# Designing a minibinder for a putative LAGLIDADG homing endonuclease

A tryptophan stands out from a helix near the start of our target, a putative LAGLIDADG homing endonuclease from Chlorophyta. Around it lie small residues, an isoleucine and several charged side chains. We follow a 92-residue helical minibinder through rounds of mutation, each applied to the best design so far and compared with it. Every structure and outcome here comes from computation, not measurement.

Target sequence: MLNLKEIEIAWIAGLFEGEAYFGLDTRSKKRYKVSSAPVAPFIKISMVDQDVIGKVAKLLNKSYFVPSRKIVTKKTVYTLHIGDRATLSYLFPRIFPHLGRRRQETAQKCMDALKVWEV

Starting binder: SRLSFARAGRIYRRMKRELRRMRGMEEARGYFKAALLLIAAGSRNRRLIRALLESAERAAERAVERAGGRPRRALRIARRYKRLVERLAERS

Modelled complex:
Amino acid sequence: MLNLKEIEIAWIAGLFEGEAYFGLDTRSKKRYKVSSAPVAPFIKISMVDQDVIGKVAKLLNKSYFVPSRKIVTKKTVYTLHIGDRATLSYLFPRIFPHLGRRRQETAQKCMDALKVWEV
Amino acid sequence: SRLSFARAGRIYRRMKRELRRMRGMEEARGYFKAALLLIAAGSRNRRLIRALLESAERAAERAVERAGGRPRRALRIARRYKRLVERLAERS
Repeated sequence: MLNLKEIEIAWIAGLFEGEAYFGLDTRSKKRYKVSSAPVAPFIKISMVDQDVIGKVAKLLNKSYFVPSRKIVTKKTVYTLHIGDRATLSYLFPRIFPHLGRRRQETAQKCMDALKVWEV
Repeated sequence: SRLSFARAGRIYRRMKRELRRMRGMEEARGYFKAALLLIAAGSRNRRLIRALLESAERAAERAVERAGGRPRRALRIARRYKRLVERLAERS
């Protein structure tokens, strides 16, 4: 169960603002062809700084990985994907106040999607 | 005079370059990056941005201590960037 300090939340929020992608996975809508089907929110972050992404992964009790198809340079890229609703429901409300307006818009869409899953 | 994401990126890359020879500064750089990006995003939580910058300095101090205290240049650089980012936060 996550219980992050305020400073850790702010650190994560700043890194996510600069390095992360907030998205909605629509595969459930496409597969079932039902417009009302819930979309699955996720956070994806990729960076070359293994120690930084390792710290984020440790704080979130997650693992990062190296995508085999994404290594196109001499530098290794490390990826962390967050798709479980428990982690997302914890993180989004807490990082939200620290995000810029554009990121808040996408974060709000993800939080709205999470509310649909709660029903 | 709001800090742009482009300018925040330039400041971070310059700091990363200046600190690249010092082992163990990755944590400090992470705190600096977080602070810069929050300022660029328009965050008004000055208390939290200051706490990130304090954490960056503490991380830099730990890195220097682990290296035997010898790399005083790296700590001077980190403190210069702390003052720079503090001023950027005050202007936003």

Round 1. L38Q replaces a leucine in the binder's second helix. The starting design has no reliable placement on the target, so we cannot say what Leu38 touches. The mutation is predicted to be beneficial and is carried forward. Gln38 forms a hydrogen bond with the target's His98, and a polar group here may help the binder settle into one orientation.

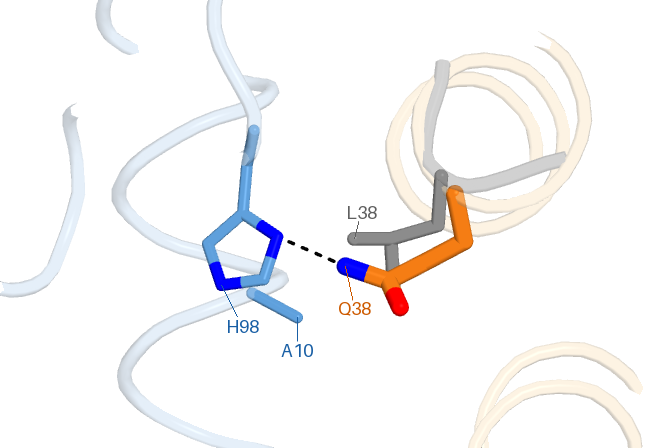
L38Q beside the target's Ala10 and His98, with the old binder laid onto the new pose, the old side chain gray, the new one orange and target residues blue. Only one of the repeated predictions is pictured each time, with dashes for its possible hydrogen bonds; the discussion ignores those that don't recur across predictions.

Round 2. E26G removes a glutamate that rests against the target's Asp49 and Val52, bringing two negative charges close together. The modelled interface improves greatly, and we keep the mutation. The backbones of binder Gly26 and Glu27 now hydrogen-bond to target Asp51, Glu27 lies against target Lys55, and binder Arg29 forms a salt bridge with Asp49. Removing both charge and bulk probably lets the helix approach this acidic patch.

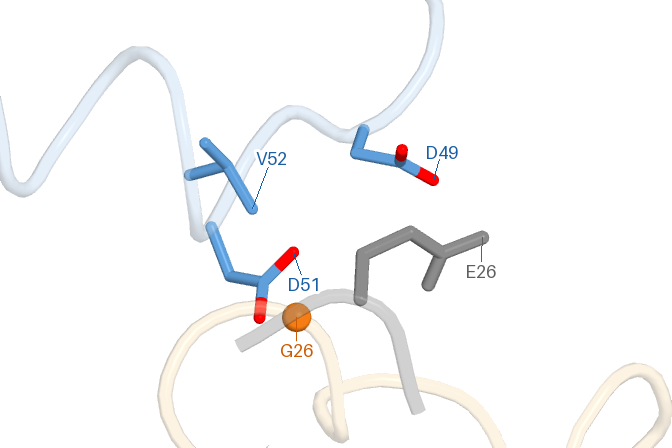
E26G with the target's Asp49, Asp51 and Val52.

Round 3. R29K+S55V changes the arginine paired with target Asp49 and a third-helix serine that only grazes target Ile7. The pair is predicted to be neutral and is not kept. Val55 packs against Ile7, but Lys29 finds no lasting partner, and binder Glu27 loses its backbone bond to Asp51. Gains and losses may cancel, or each may matter little.

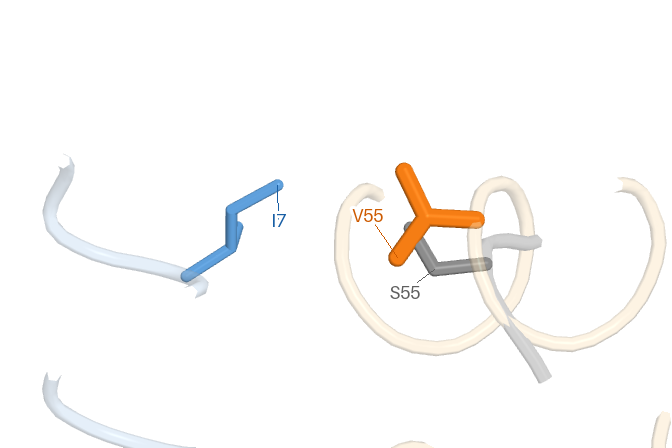
S55V with the target's Ile7.

Round 4. K33Y puts an aromatic ring in place of a second-helix lysine that lies against target Gly14. Predicted binding is about the same, so Lys33 stays. Tyr33 covers the target's Gly14, Glu17 and Gly18, and binder Tyr12 gains a hydrogen bond to target Glu19. Glycines leave a flat surface that can suit a ring, yet these extra contacts bring no clear benefit here.

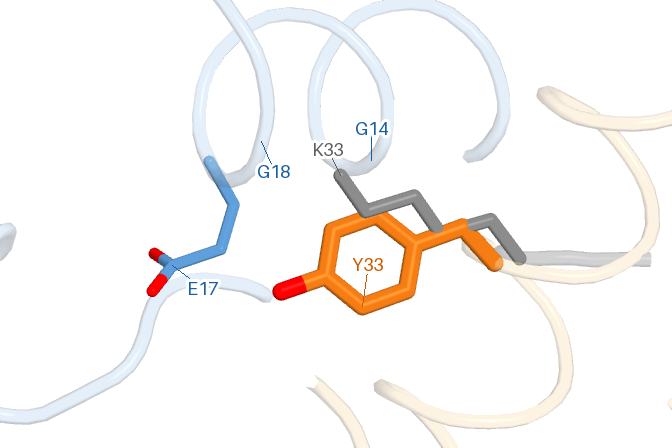
K33Y with the target's Gly14, Glu17 and Gly18.

Round 5. E27L+Q38K alters two polar residues. Glu27 bonds through its backbone to target Trp11 and Asp51, and both rests on and forms a salt bridge with Lys55; Gln38 bonds to target His98. The modelled interface deteriorates, and the pair is dropped. Leu27 packs against Trp11, Asp51, Val52 and Lys55 without those polar bonds, Lys38 still bonds to His98, and binder Ala34 leaves target Ala10. Lost polar pairing at position 27 is a plausible cause, although the two mutations cannot be separated.

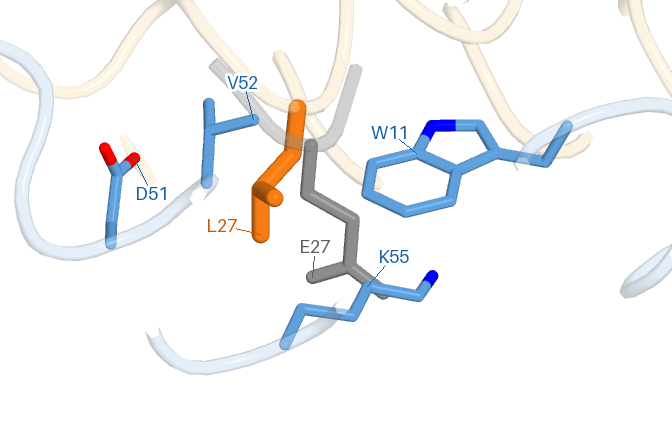
E27L with the target's Trp11, Asp51, Val52 and Lys55.

Round 6. R29A+Q38N shortens the binder's partners for target Asp49 and His98. The result is predicted to be neutral, and the best design so far stands. Ala29 makes no stable contact, Asn38 just brushes the target's Ala10 and His98, and binder Tyr31 loses its packing against Ile7. Neither the salt bridge nor the hydrogen bond appears essential, so the gain in round 1 may owe something to polarity itself.

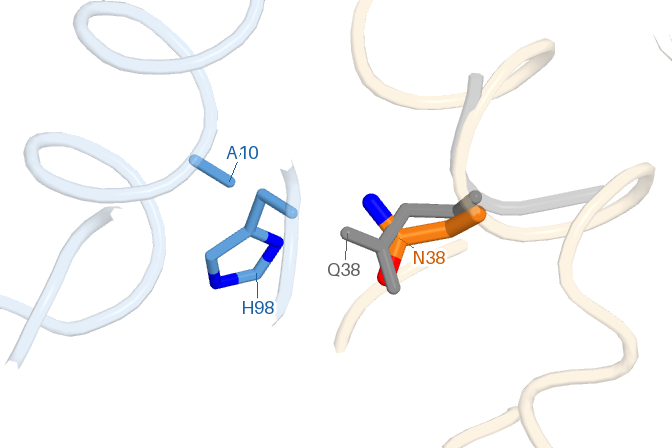
Q38N with the target's Ala10 and His98.

Round 7. Y31T replaces a second-helix tyrosine that lies against the target's Ile7 and Trp11 and hydrogen-bonds to Lys55. Predicted binding is much weaker, and Tyr31 is retained. Thr31 touches and hydrogen-bonds to Trp11 but reaches neither of the other two. The binder also loses the backbone bond from Glu27 to Trp11 and the packing of Lys33 and Ala34, although Gln38 now rests on His98. Threonine is probably too short to hold this region together.

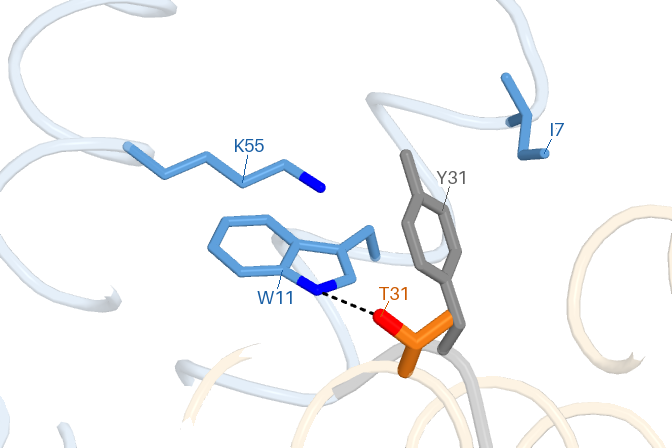
Y31T with the target's Ile7, Trp11 and Lys55.

Round 8. Y31V tries a nonpolar side chain in place of the same tyrosine, with its contacts to target Ile7, Trp11 and Lys55. The modelled interface deteriorates sharply, and the mutation is discarded. Val31 touches only Trp11. Binder Glu27 gains packing on Trp11, but it and Gly26 lose their backbone bonds to Asp51, and binder Arg62 comes near the like-charged Lys55. Since both polar and nonpolar short residues fare badly, tyrosine's reach seems to matter.

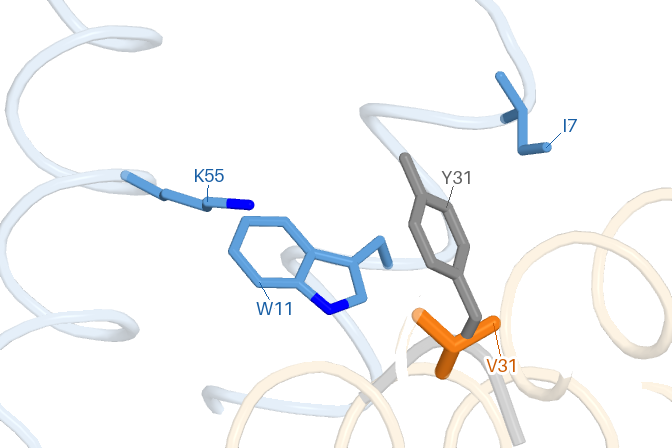
Y31V with the target's Ile7, Trp11 and Lys55.

Round 9. A34I enlarges a second-helix alanine that sits against target Ala10. Predicted binding hardly changes, and we keep the alanine. Ile34 contacts both Ala10 and Gly14, while binder Lys33 leaves Gly14 and Glu27 exchanges its bond to Asp51 for packing on Trp11. The interface seems to accommodate this bulk by redistributing its contacts.

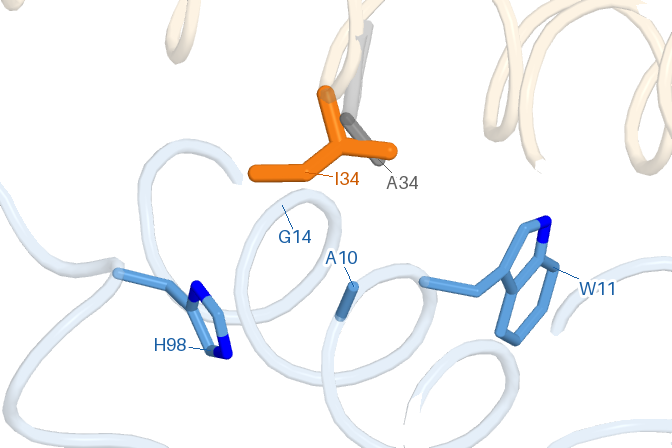
A34I with the target's Ala10, Trp11, Gly14 and His98.

Round 10. L52M changes a third-helix leucine that packs against the target's Ile7 and Ala10. It is predicted to be neutral and is set aside. Met52 keeps only the Ile7 contact, which suggests that another hydrophobic residue of similar size is adequate here.

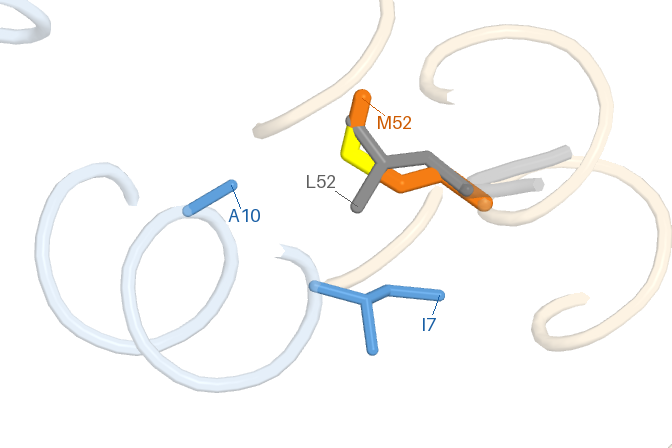
L52M with the target's Ile7 and Ala10.

Round 11. E27D shortens the acid that pairs with target Lys55 and bonds through its backbone to Trp11 and Asp51. The modelled interface is about as good as before, so Glu27 remains. Asp27 loses the Asp51 bond, but keeps the salt bridge and the backbone bond to Trp11, and adds another hydrogen bond to Trp11. Taken with round 5, this suggests that charge matters more than length.

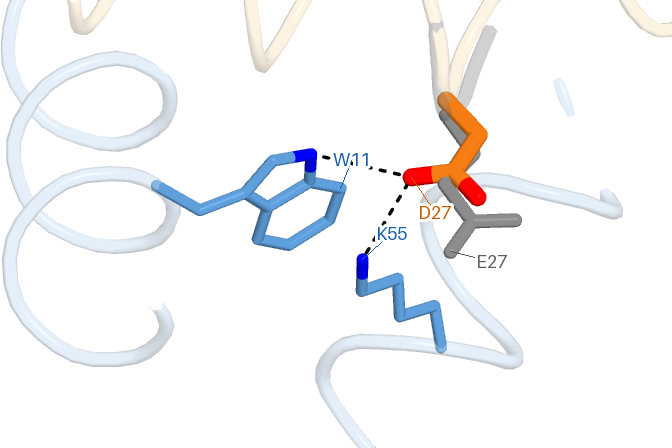
E27D with the target's Trp11 and Lys55.

Round 12. K33Y+A34G changes neighbours that rest on target Gly14 and Ala10, respectively. Predicted binding is stronger, and both mutations are carried forward. Tyr33 spans Gly14, Glu17 and Gly18, while Gly34 lightly touches Ala10 and Gly14. Binder Tyr12 gains contacts with target Gly18 and Glu19, and Glu27 packs on Trp11; the backbone bonds to Asp51 and the salt bridge to Asp49 disappear. Because K33Y alone is neutral, glycine may let the ring seat better, but A34G is never tested by itself.

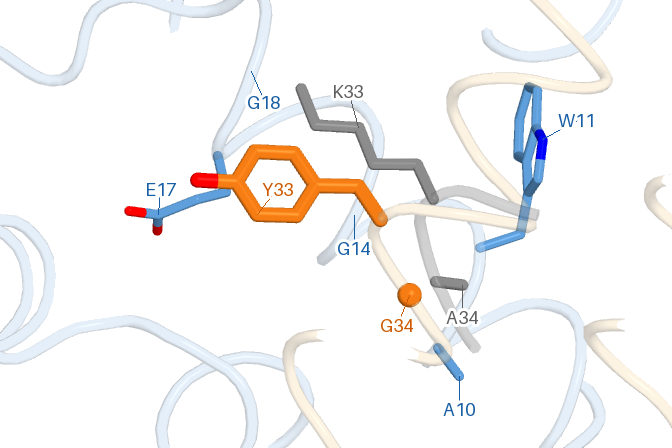
K33Y+A34G with the target's Ala10, Trp11, Gly14, Glu17 and Gly18.

Round 13. A51I enlarges a third-helix alanine in faint contact with target Ile7. The change is predicted to be neutral and is not adopted. Ile51 packs against Ile7 while binder Leu52 loses that contact, so one hydrophobic partner apparently just replaces another.

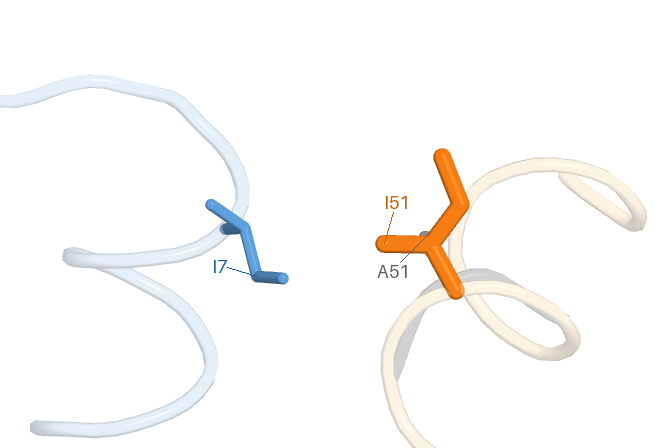
A51I with the target's Ile7.

Round 14. R23V replaces a binder loop arginine that has no persistent contact with the target. Predicted binding is essentially unchanged, and Arg23 stays. Val23 finds no partner either, as we might expect for a position outside the interface.

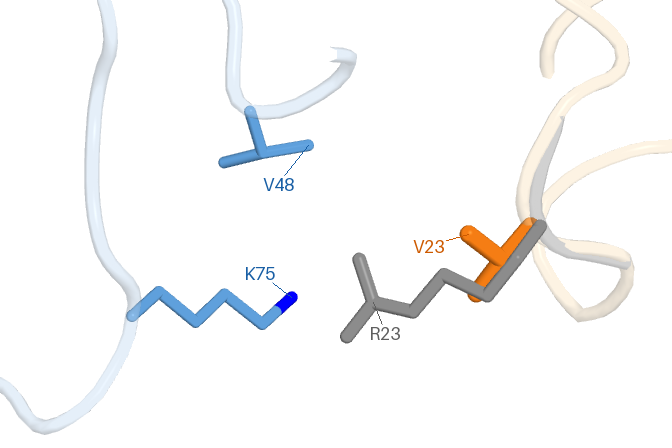
R23V with the target's Val48 and Lys75.

Round 15. G34R introduces a long, charged side chain where glycine skims the target's Ala10 and Gly14. The mutation is predicted to be strongly deleterious and is rejected. The binder no longer has a reliable placement, so there are no new contacts to read. Isoleucine is tolerated here in the earlier design, but arginine is longer and would probably crowd the target helix while burying a charge.

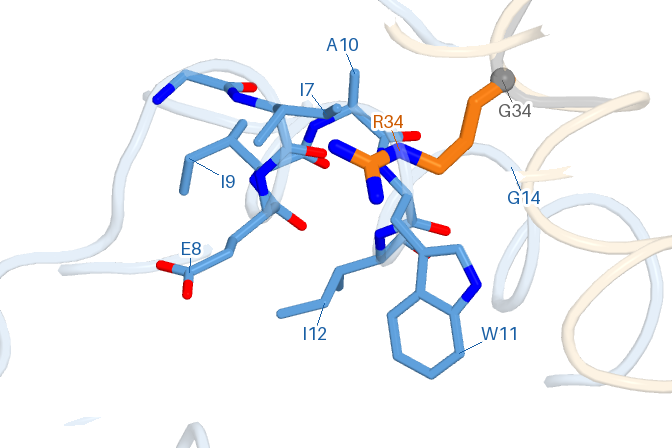
G34R laid onto the earlier design's pose, with the target's Glu6 through Ile12 and Gly14.

Round 16. F5A+L48V shrinks two hydrophobic residues. Phe5, in the first helix, lies on target Leu99 and Gly100; Leu48, in the third, lies on Glu6, Ile7 and Ala10. The modelled interface deteriorates greatly, and neither mutation is kept. Ala5 has no lasting contact, and Val48 retains only Glu6. Binder Tyr12 and Lys16 lose their bonds to target Glu19, with Lys16 bonding to the Gly18 backbone instead, and Tyr33 leaves Glu17. Lost hydrophobic packing is the likely cause, though we cannot apportion it between the two.

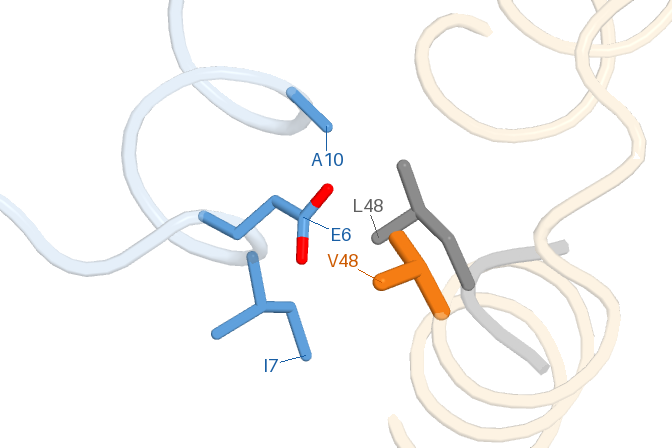
L48V with the target's Glu6, Ile7 and Ala10.

The best design overall comes from round 12 and carries E26G+K33Y+A34G+L38Q. Its interface is modelled with confidence, and its predicted binding is far stronger than that of the start.

Final binder: SRLSFARAGRIYRRMKRELRRMRGMGEARGYFYGALLQIAAGSRNRRLIRALLESAERAAERAVERAGGRPRRALRIARRYKRLVERLAERS

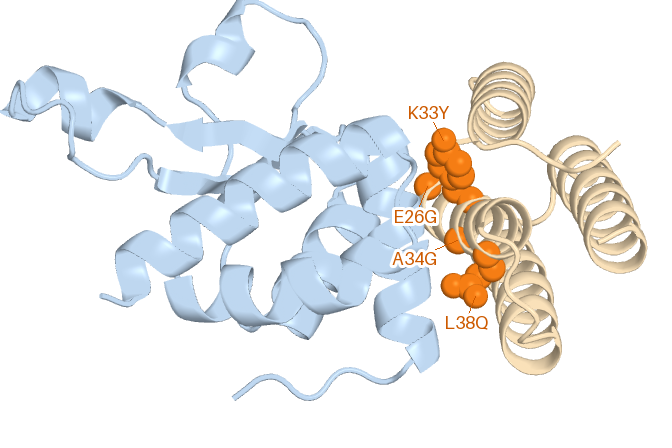
The final complex, with the target pale blue, the binder pale orange and side chains that differ from the start as orange spheres.

What does this target want? The predictions favor hydrophobic cover for its Ile7, Ala10 and Trp11. The clearest preference is for binder Tyr31, which spans Ile7 and Trp11 and bonds to Lys55. Leucine at 48 and leucine or methionine at 52 add to this packing, while Phe5 covers target Leu99 and Gly100. Over the target's Gly14 and Gly18, the favored pairing is binder Tyr33 with Gly34.

Around this core, the predictions favor glycine at binder position 26, an acid at 27 facing target Lys55, and a polar residue such as glutamine at 38 near His98. The final model also places binder Tyr12, Lys16 and Arg29 against target Glu19, Asn45 against Glu6, Arg66 against Asp51, and Leu37 against Glu17 and His98, but none of these contacts is tested in isolation.

The predictions argue against glutamate at binder position 26 beside target Asp49, short side chains at 31, arginine at 34, the E27L+Q38K combination, and shrinking positions 5 and 48 together. Extra hydrophobic bulk near target Ile7 brings no clear predicted gain.